Target, a bacteriocin immunity protein from Lactiplantibacillus: MNKNDKTKRLMQQIDVAYNDPEVKQDAQVRADLLRYAMELDKNGNYLLIATKVNGMAMRVMRDHMHQPLQAINTLYTQTRPHLRILLGRGGS

Starting design, an 85-residue minibinder: SILDAFIDVLAKFLDRRFPDKSLKIEIDIEDFEDVKSPEELIENIADVVAVQIVDKVNGDEDDEEKEEKYKKEILRLLRRYVRRQ

In silico complex, binder last:
Amino acid sequence: MNKNDKTKRLMQQIDVAYNDPEVKQDAQVRADLLRYAMELDKNGNYLLIATKVNGMAMRVMRDHMHQPLQAINTLYTQTRPHLRILLGRGGS
Amino acid sequence: SILDAFIDVLAKFLDRRFPDKSLKIEIDIEDFEDVKSPEELIENIADVVAVQIVDKVNGDEDDEEKEEKYKKEILRLLRRYVRRQ
Repeated sequence: MNKNDKTKRLMQQIDVAYNDPEVKQDAQVRADLLRYAMELDKNGNYLLIATKVNGMAMRVMRDHMHQPLQAINTLYTQTRPHLRILLGRGGS
Repeated sequence: SILDAFIDVLAKFLDRRFPDKSLKIEIDIEDFEDVKSPEELIENIADVVAVQIVDKVNGDEDDEEKEEKYKKEILRLLRRYVRRQ
């Protein structure tokens, strides 16, 4: 899959989460998703934006442990590295 | 490969820089296998790793100042490695 296809897929993934009814009730999460979508559209930097989206999703999942936003859990899984290599102590 | 070498150098750097942290920095090898320019590879790796360091050390929100700080440290490290080859 080339970078244009990965960028389009990431944009679609952000858009799905942005329009989720439960996500719509969380102004901060929705604002973050819009900001990442705009930055992705402006610069096309798939790797940077996917990494930031994954980090945001992880933080939202932590903050919503008692009332999960399923669309954000999905976004976290979608943006996590698929053929991953661990660096640092956690990778030993 | 040059990617394998960078991974080794980065792993040692993370152990030295954050000795009291259990950091799990993840990269997707597929995103880097087709990059042929050493400078593009270095830039891309530094971007991804710097963001993850801030996420996992700070834990709160994007901190572009700290991202840029860590990115510069990683760029210096990897460029020095390439220079010595």

The site had two parts. An extended target segment, L83 to L87, paired its backbone with binder I25, I27 and I29 and offered hydrophobic side chains to the binder's first helix. A helical surface around target L47, T51 and K52 met the second helix. Basic target residues, including K6, R59, R80 and R84, formed salt bridges with the binder.

All structures and outcomes here were computed rather than measured, so every effect on binding is a prediction.

## Variant 1: D60E

Binder loop residue D60 hydrogen-bonded through its backbone to target R59. With glutamate, predicted binding was essentially unchanged, and the starting design stayed. E60 only grazed R59, suggesting that this hydrogen bond was dispensable.

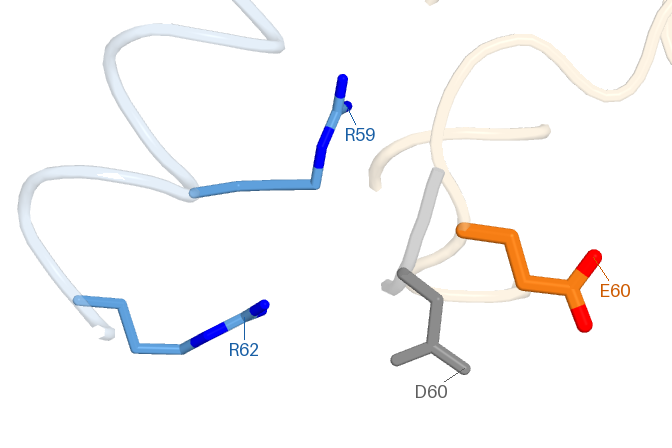
D60E beside target R59 and R62, with the old side chain gray, the new one orange and target residues blue. Throughout, dashed lines are the polar contacts of just the one model drawn; the text follows the consensus of the predictions, so the two can differ.

## Variant 2: I7L

I7, in the binder's first helix, rested against target I85 and L87. The leucine variant ranked higher and became the best design so far. L7 touched the same partners, so the contacts did not explain the gain, though leucine's greater helix propensity may have helped.

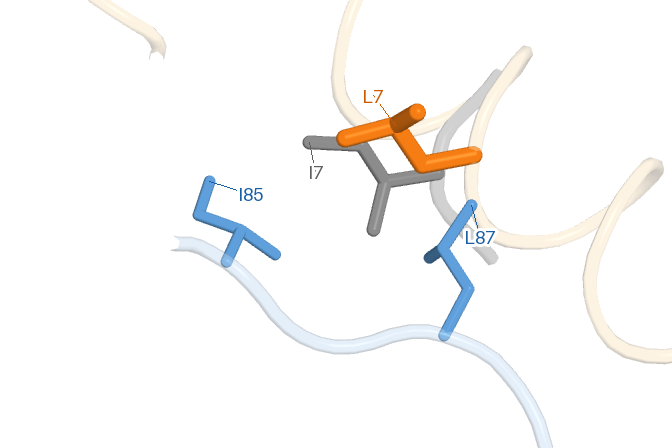
I7L with target I85 and L87.

## Variant 3: A11G

Binder A11, a turn further along, had no steady target contact. The variant ranked about level and was not kept. G11 brushed target L87 and G88, and the missing methyl group apparently mattered little.

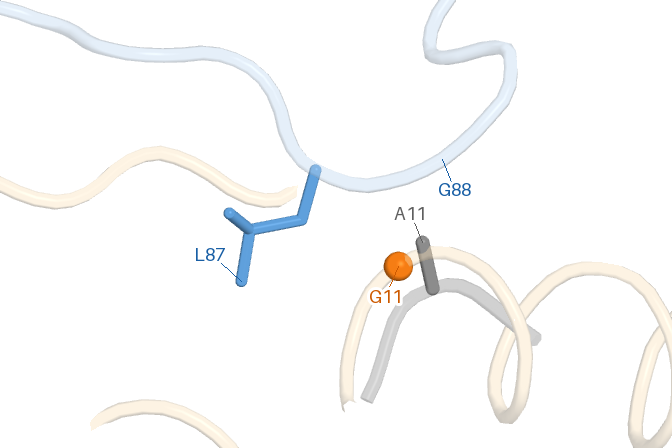
A11G near target L87 and G88.

## Variant 4: E30R/N44E/E67V

Binder loop residue E30 grazed target K6 and L83, second-helix N44 lay against target L47, and third-helix E67 formed a salt bridge with target K52. The combination underperformed in silico and was dropped.

R30 remained peripheral, E44 traded L47 for a salt bridge to target K3, and V67 had no steady partner. Either lost contact could have contributed, but no replacement was tested alone.

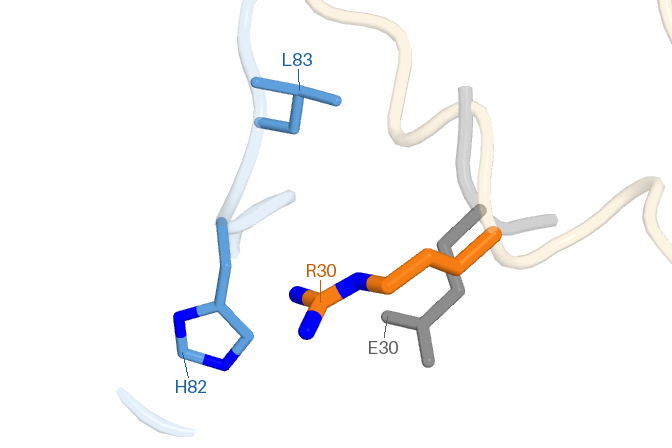
E30R with target H82 and L83.

## Variant 5: K24R

From a binder loop, K24 lightly touched target L87, G90 and G91. Arginine left predicted binding about the same, so lysine stayed. R24 only skimmed target L86 and L87, consistent with a charge-preserving change at a marginal contact.

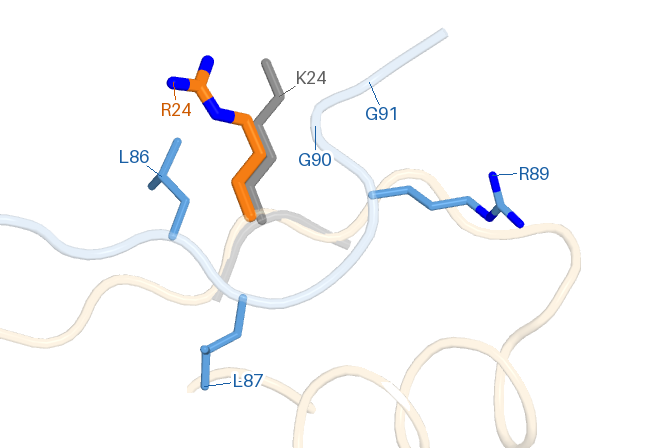
K24R among target L86, L87, R89, G90 and G91.

## Variant 6: D28S

D28, in the binder's strand, fitted against target P81, H82 and L83 and hydrogen-bonded to the backbone of the latter two. Serine was inferior by the score and was not adopted. S28 kept the P81 contact and the bond to L83 but lost H82. A short hydroxyl side chain probably could not span this loop as the carboxylate had.

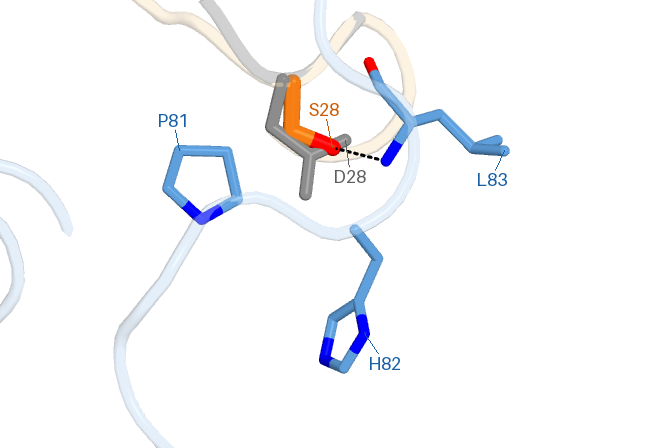
D28S against target P81, H82 and L83.

## Variant 7: V48Y

V48, in the binder's second helix, sat against target L47. The tyrosine variant was predicted to bind far worse and was discarded. The complex could not be modeled reliably, leaving the new contacts unknown. The ring was plausibly too large for a space that suited valine.

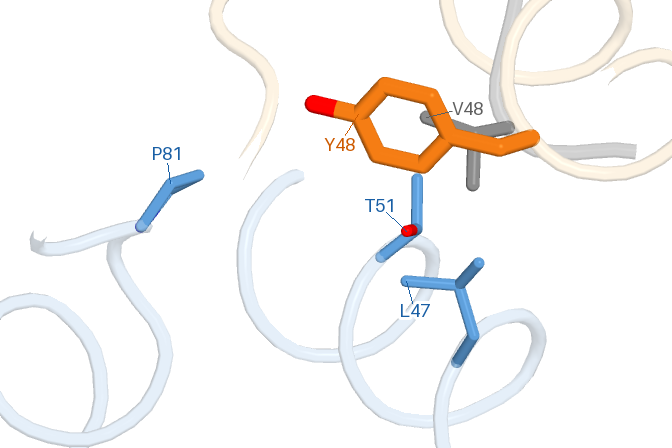
V48Y with target L47, T51 and P81.

## Variant 8: I45L

Binder I45, also in the second helix, lacked a steady target contact. Predicted binding improved, and leucine was carried forward. L45 had no steady target partner either, so any benefit was presumably indirect, perhaps through the binder's internal packing.

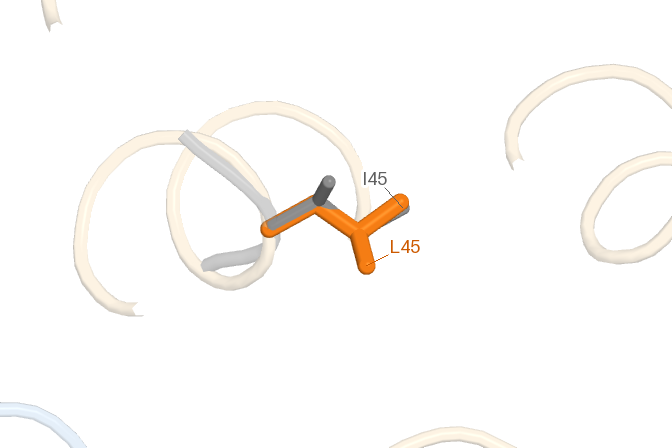
I45L, with no target residue near enough to draw.

## Variant 9: L23V/D31T/E64Q

In the binder's loops, L23 skimmed target L87 to G90, while D31 formed a salt bridge with target K6 and touched target L47. Third-helix E64 lay near the like-charged target E39. This variant ranked far lower and was set aside.

V23 retained its light contacts, Q64 removed the like-charge pairing, and T31 kept L47 but lost K6. The broken salt bridge was the likeliest cause, although it was not isolated.

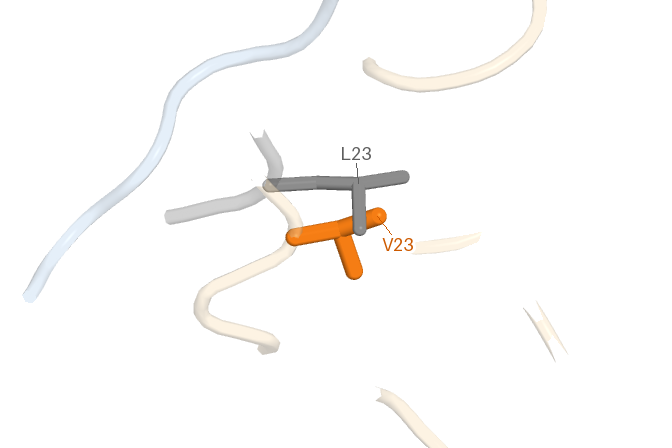
L23V, with no target residue within drawing range.

## Variant 10: F6L/K21I/E26K

Binder F6, in the first helix, had no steady target contact, and loop residue K21 grazed target R89. Strand residue E26 formed salt bridges with target R80 and R84 and leaned on target L86. Predicted binding was reduced, and none of the replacements was kept.

L6 and I21 had no steady target partners, and K26 retained only L86. A positive charge beside two arginines probably hurt, despite a new salt bridge from binder E40 to target K3.

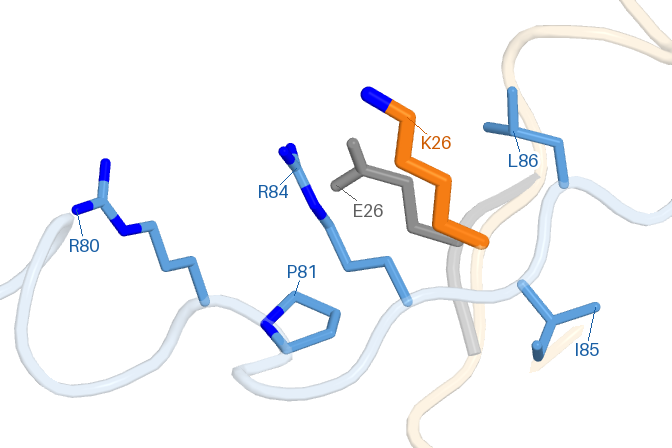
E26K with target R80, P81, R84, I85 and L86.

## Variant 11: L10F/I29V/E30V

L10, in the binder's first helix, contacted target L87. Binder loop residues I29 and E30 lay against target L83, with I29 also bonding to its backbone and touching target I85. The variant was far inferior by the score and was dropped. No dependable bound arrangement emerged, so crowding by F10 or looser packing by V29 remained conjecture.

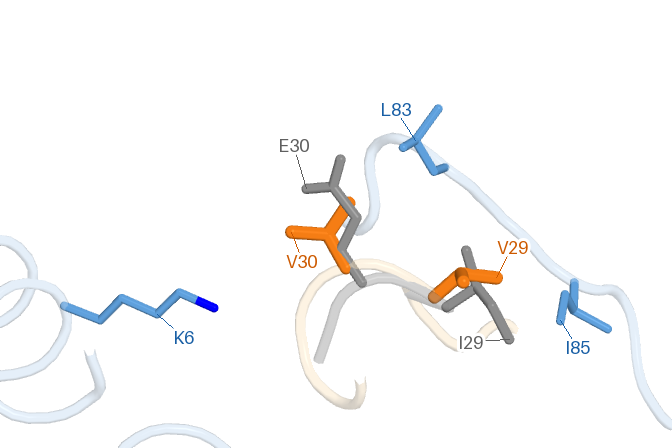
I29V/E30V near target K6, L83 and I85.

## Variant 12: L7Q/D31A/E61G

Binder L7 touched target L87, while binder loop residues D31 and E61 formed salt bridges with target K6 and R59, respectively. Predicted binding was greatly reduced, and the best design so far stood.

Q7 still reached L87 and A31 touched target L47, but neither A31 nor G61 could pair charges. Binder E26 also lost its bridge to target R80. These losses, along with a polar glutamine against leucine, may have shared the blame.

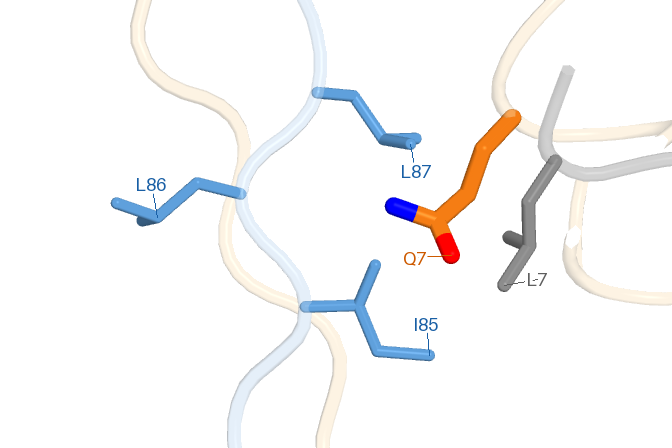
L7Q beside target I85, L86 and L87.

## Variant 13: E26Q

Binder E26 paired with target R80 and R84, and glutamine offered a similar shape without the charge. The variant ranked far lower, so glutamate stayed.

Q26 rested on target P81 and L86 with neither salt bridge, and binder I29 lost its packing against target L83. This single replacement suggested that the negative charge itself mattered, in line with the variant containing E26K.

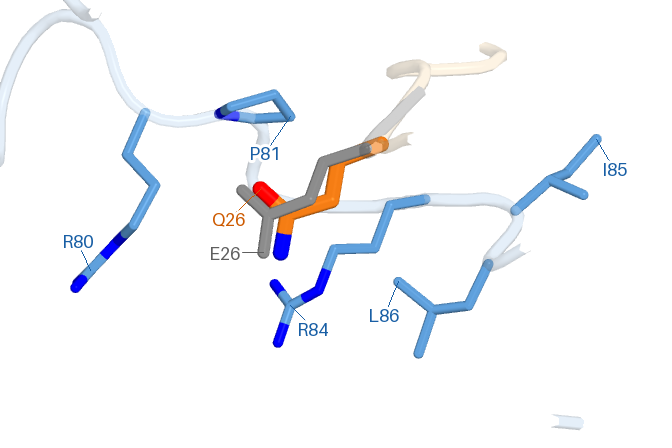
E26Q with target R80, P81, R84, I85 and L86.

## Variant 14: A11G/K56R/K66A

Binder A11 now grazed target G88, while K56 and K66, in the binder's second and third helices, had no steady target contacts. The combination outperformed the best design so far in silico and took its place.

G11 brushed target L87 and G88, R56 just reached target M58, and A66 gained no partner, so the contacts explained little. Since A11G alone had been neutral earlier, the lysine replacements may have mattered more, perhaps by lowering the binder's positive charge near a basic site.

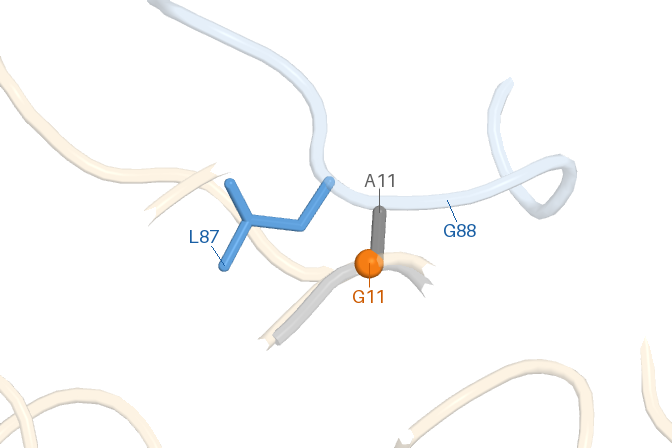
A11G beside target L87 and G88.

## Variant 15: D15Y/I27F/D31F

D15, in the binder's first helix, touched target G88 and held target R89 by a salt bridge and a hydrogen bond. Binder strand residue I27 paired backbones with target I85, and binder D31 bridged to target K6. The variant underperformed heavily in silico and was discarded.

Y15, F27 and F31 lay against target R89, I85 and L47, respectively, but all those polar bonds were gone. Aromatic bulk seemed a poor substitute, though no single replacement could be blamed.

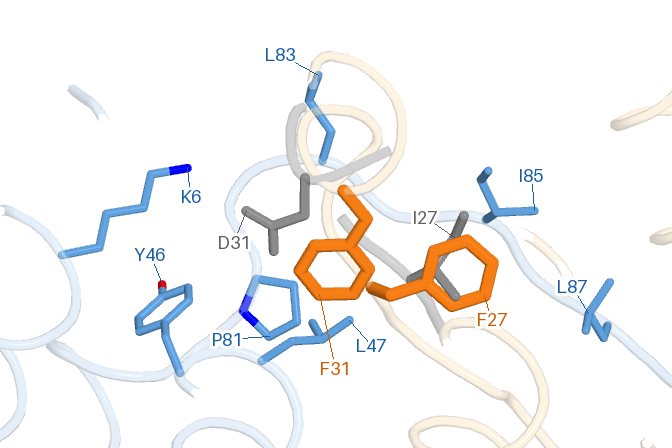
I27F/D31F among target K6, Y46, L47, P81, L83, I85 and L87.

## Variant 16: K21A/E67F/I74V

Binder K21, in a loop, and I74, in the third helix, lacked steady target contacts, while binder E67 paired with target K52. This variant was predicted to bind better and was kept.

F67 exchanged the salt bridge for contact with target L48, while A21 and V74 stayed off the interface. Binder I27 gained packing against target I85, and binder E61 took over from D62 in hydrogen-bonding to target Y36. Covering a leucine with a phenyl ring may have helped, a contact the smaller V67 had not made, but E67F was never tested alone.

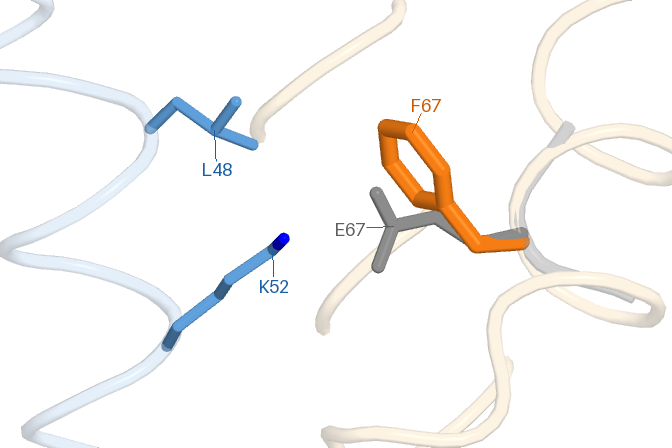
E67F with target L48 and K52.

## What the target wanted

Variant 16 was the best overall, carrying I7L/A11G/K21A/I45L/K56R/K66A/E67F/I74V. It ranked far higher than the start, with a confidently predicted interface.

Final design: SILDAFLDVLGKFLDRRFPDASLKIEIDIEDFEDVKSPEELIENLADVVAVQIVDRVNGDEDDEEAFEKYKKEVLRLLRRYVRRQ

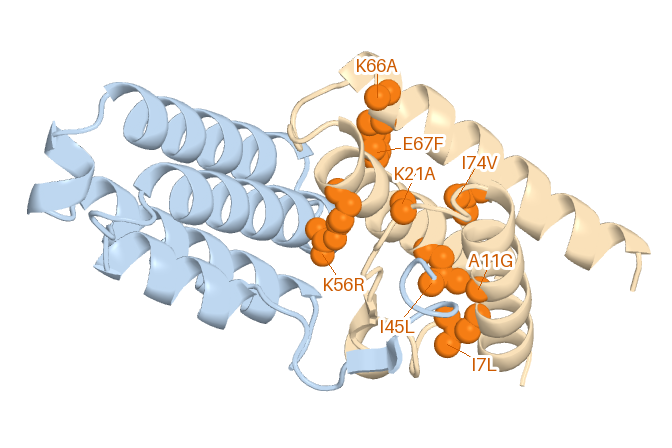
The final complex, with the target pale blue, the binder pale orange and side chains that differ from the start as orange spheres.

The predictions favored a binder that paired its backbone with the target's extended segment through I25, I27 and I29 and covered target L87 with leucines at 7, 10 and 14. Target L47 suited a compact valine at binder position 48, while target L48 accommodated phenylalanine at 67.

Around this hydrophobic center, the predictions favored acidic binder side chains. The clearest cases were D28, at the backbone of target H82 and L83, and E26, beside the target's arginines, although its salt bridges were absent from the final model. Combined replacements gave weaker support to D31 facing target K6, D15 facing target R89 and E61 facing target R59. The changes to avoid, by these predictions, were neutralizing or reversing those charges and placing a bulky ring at binder position 48.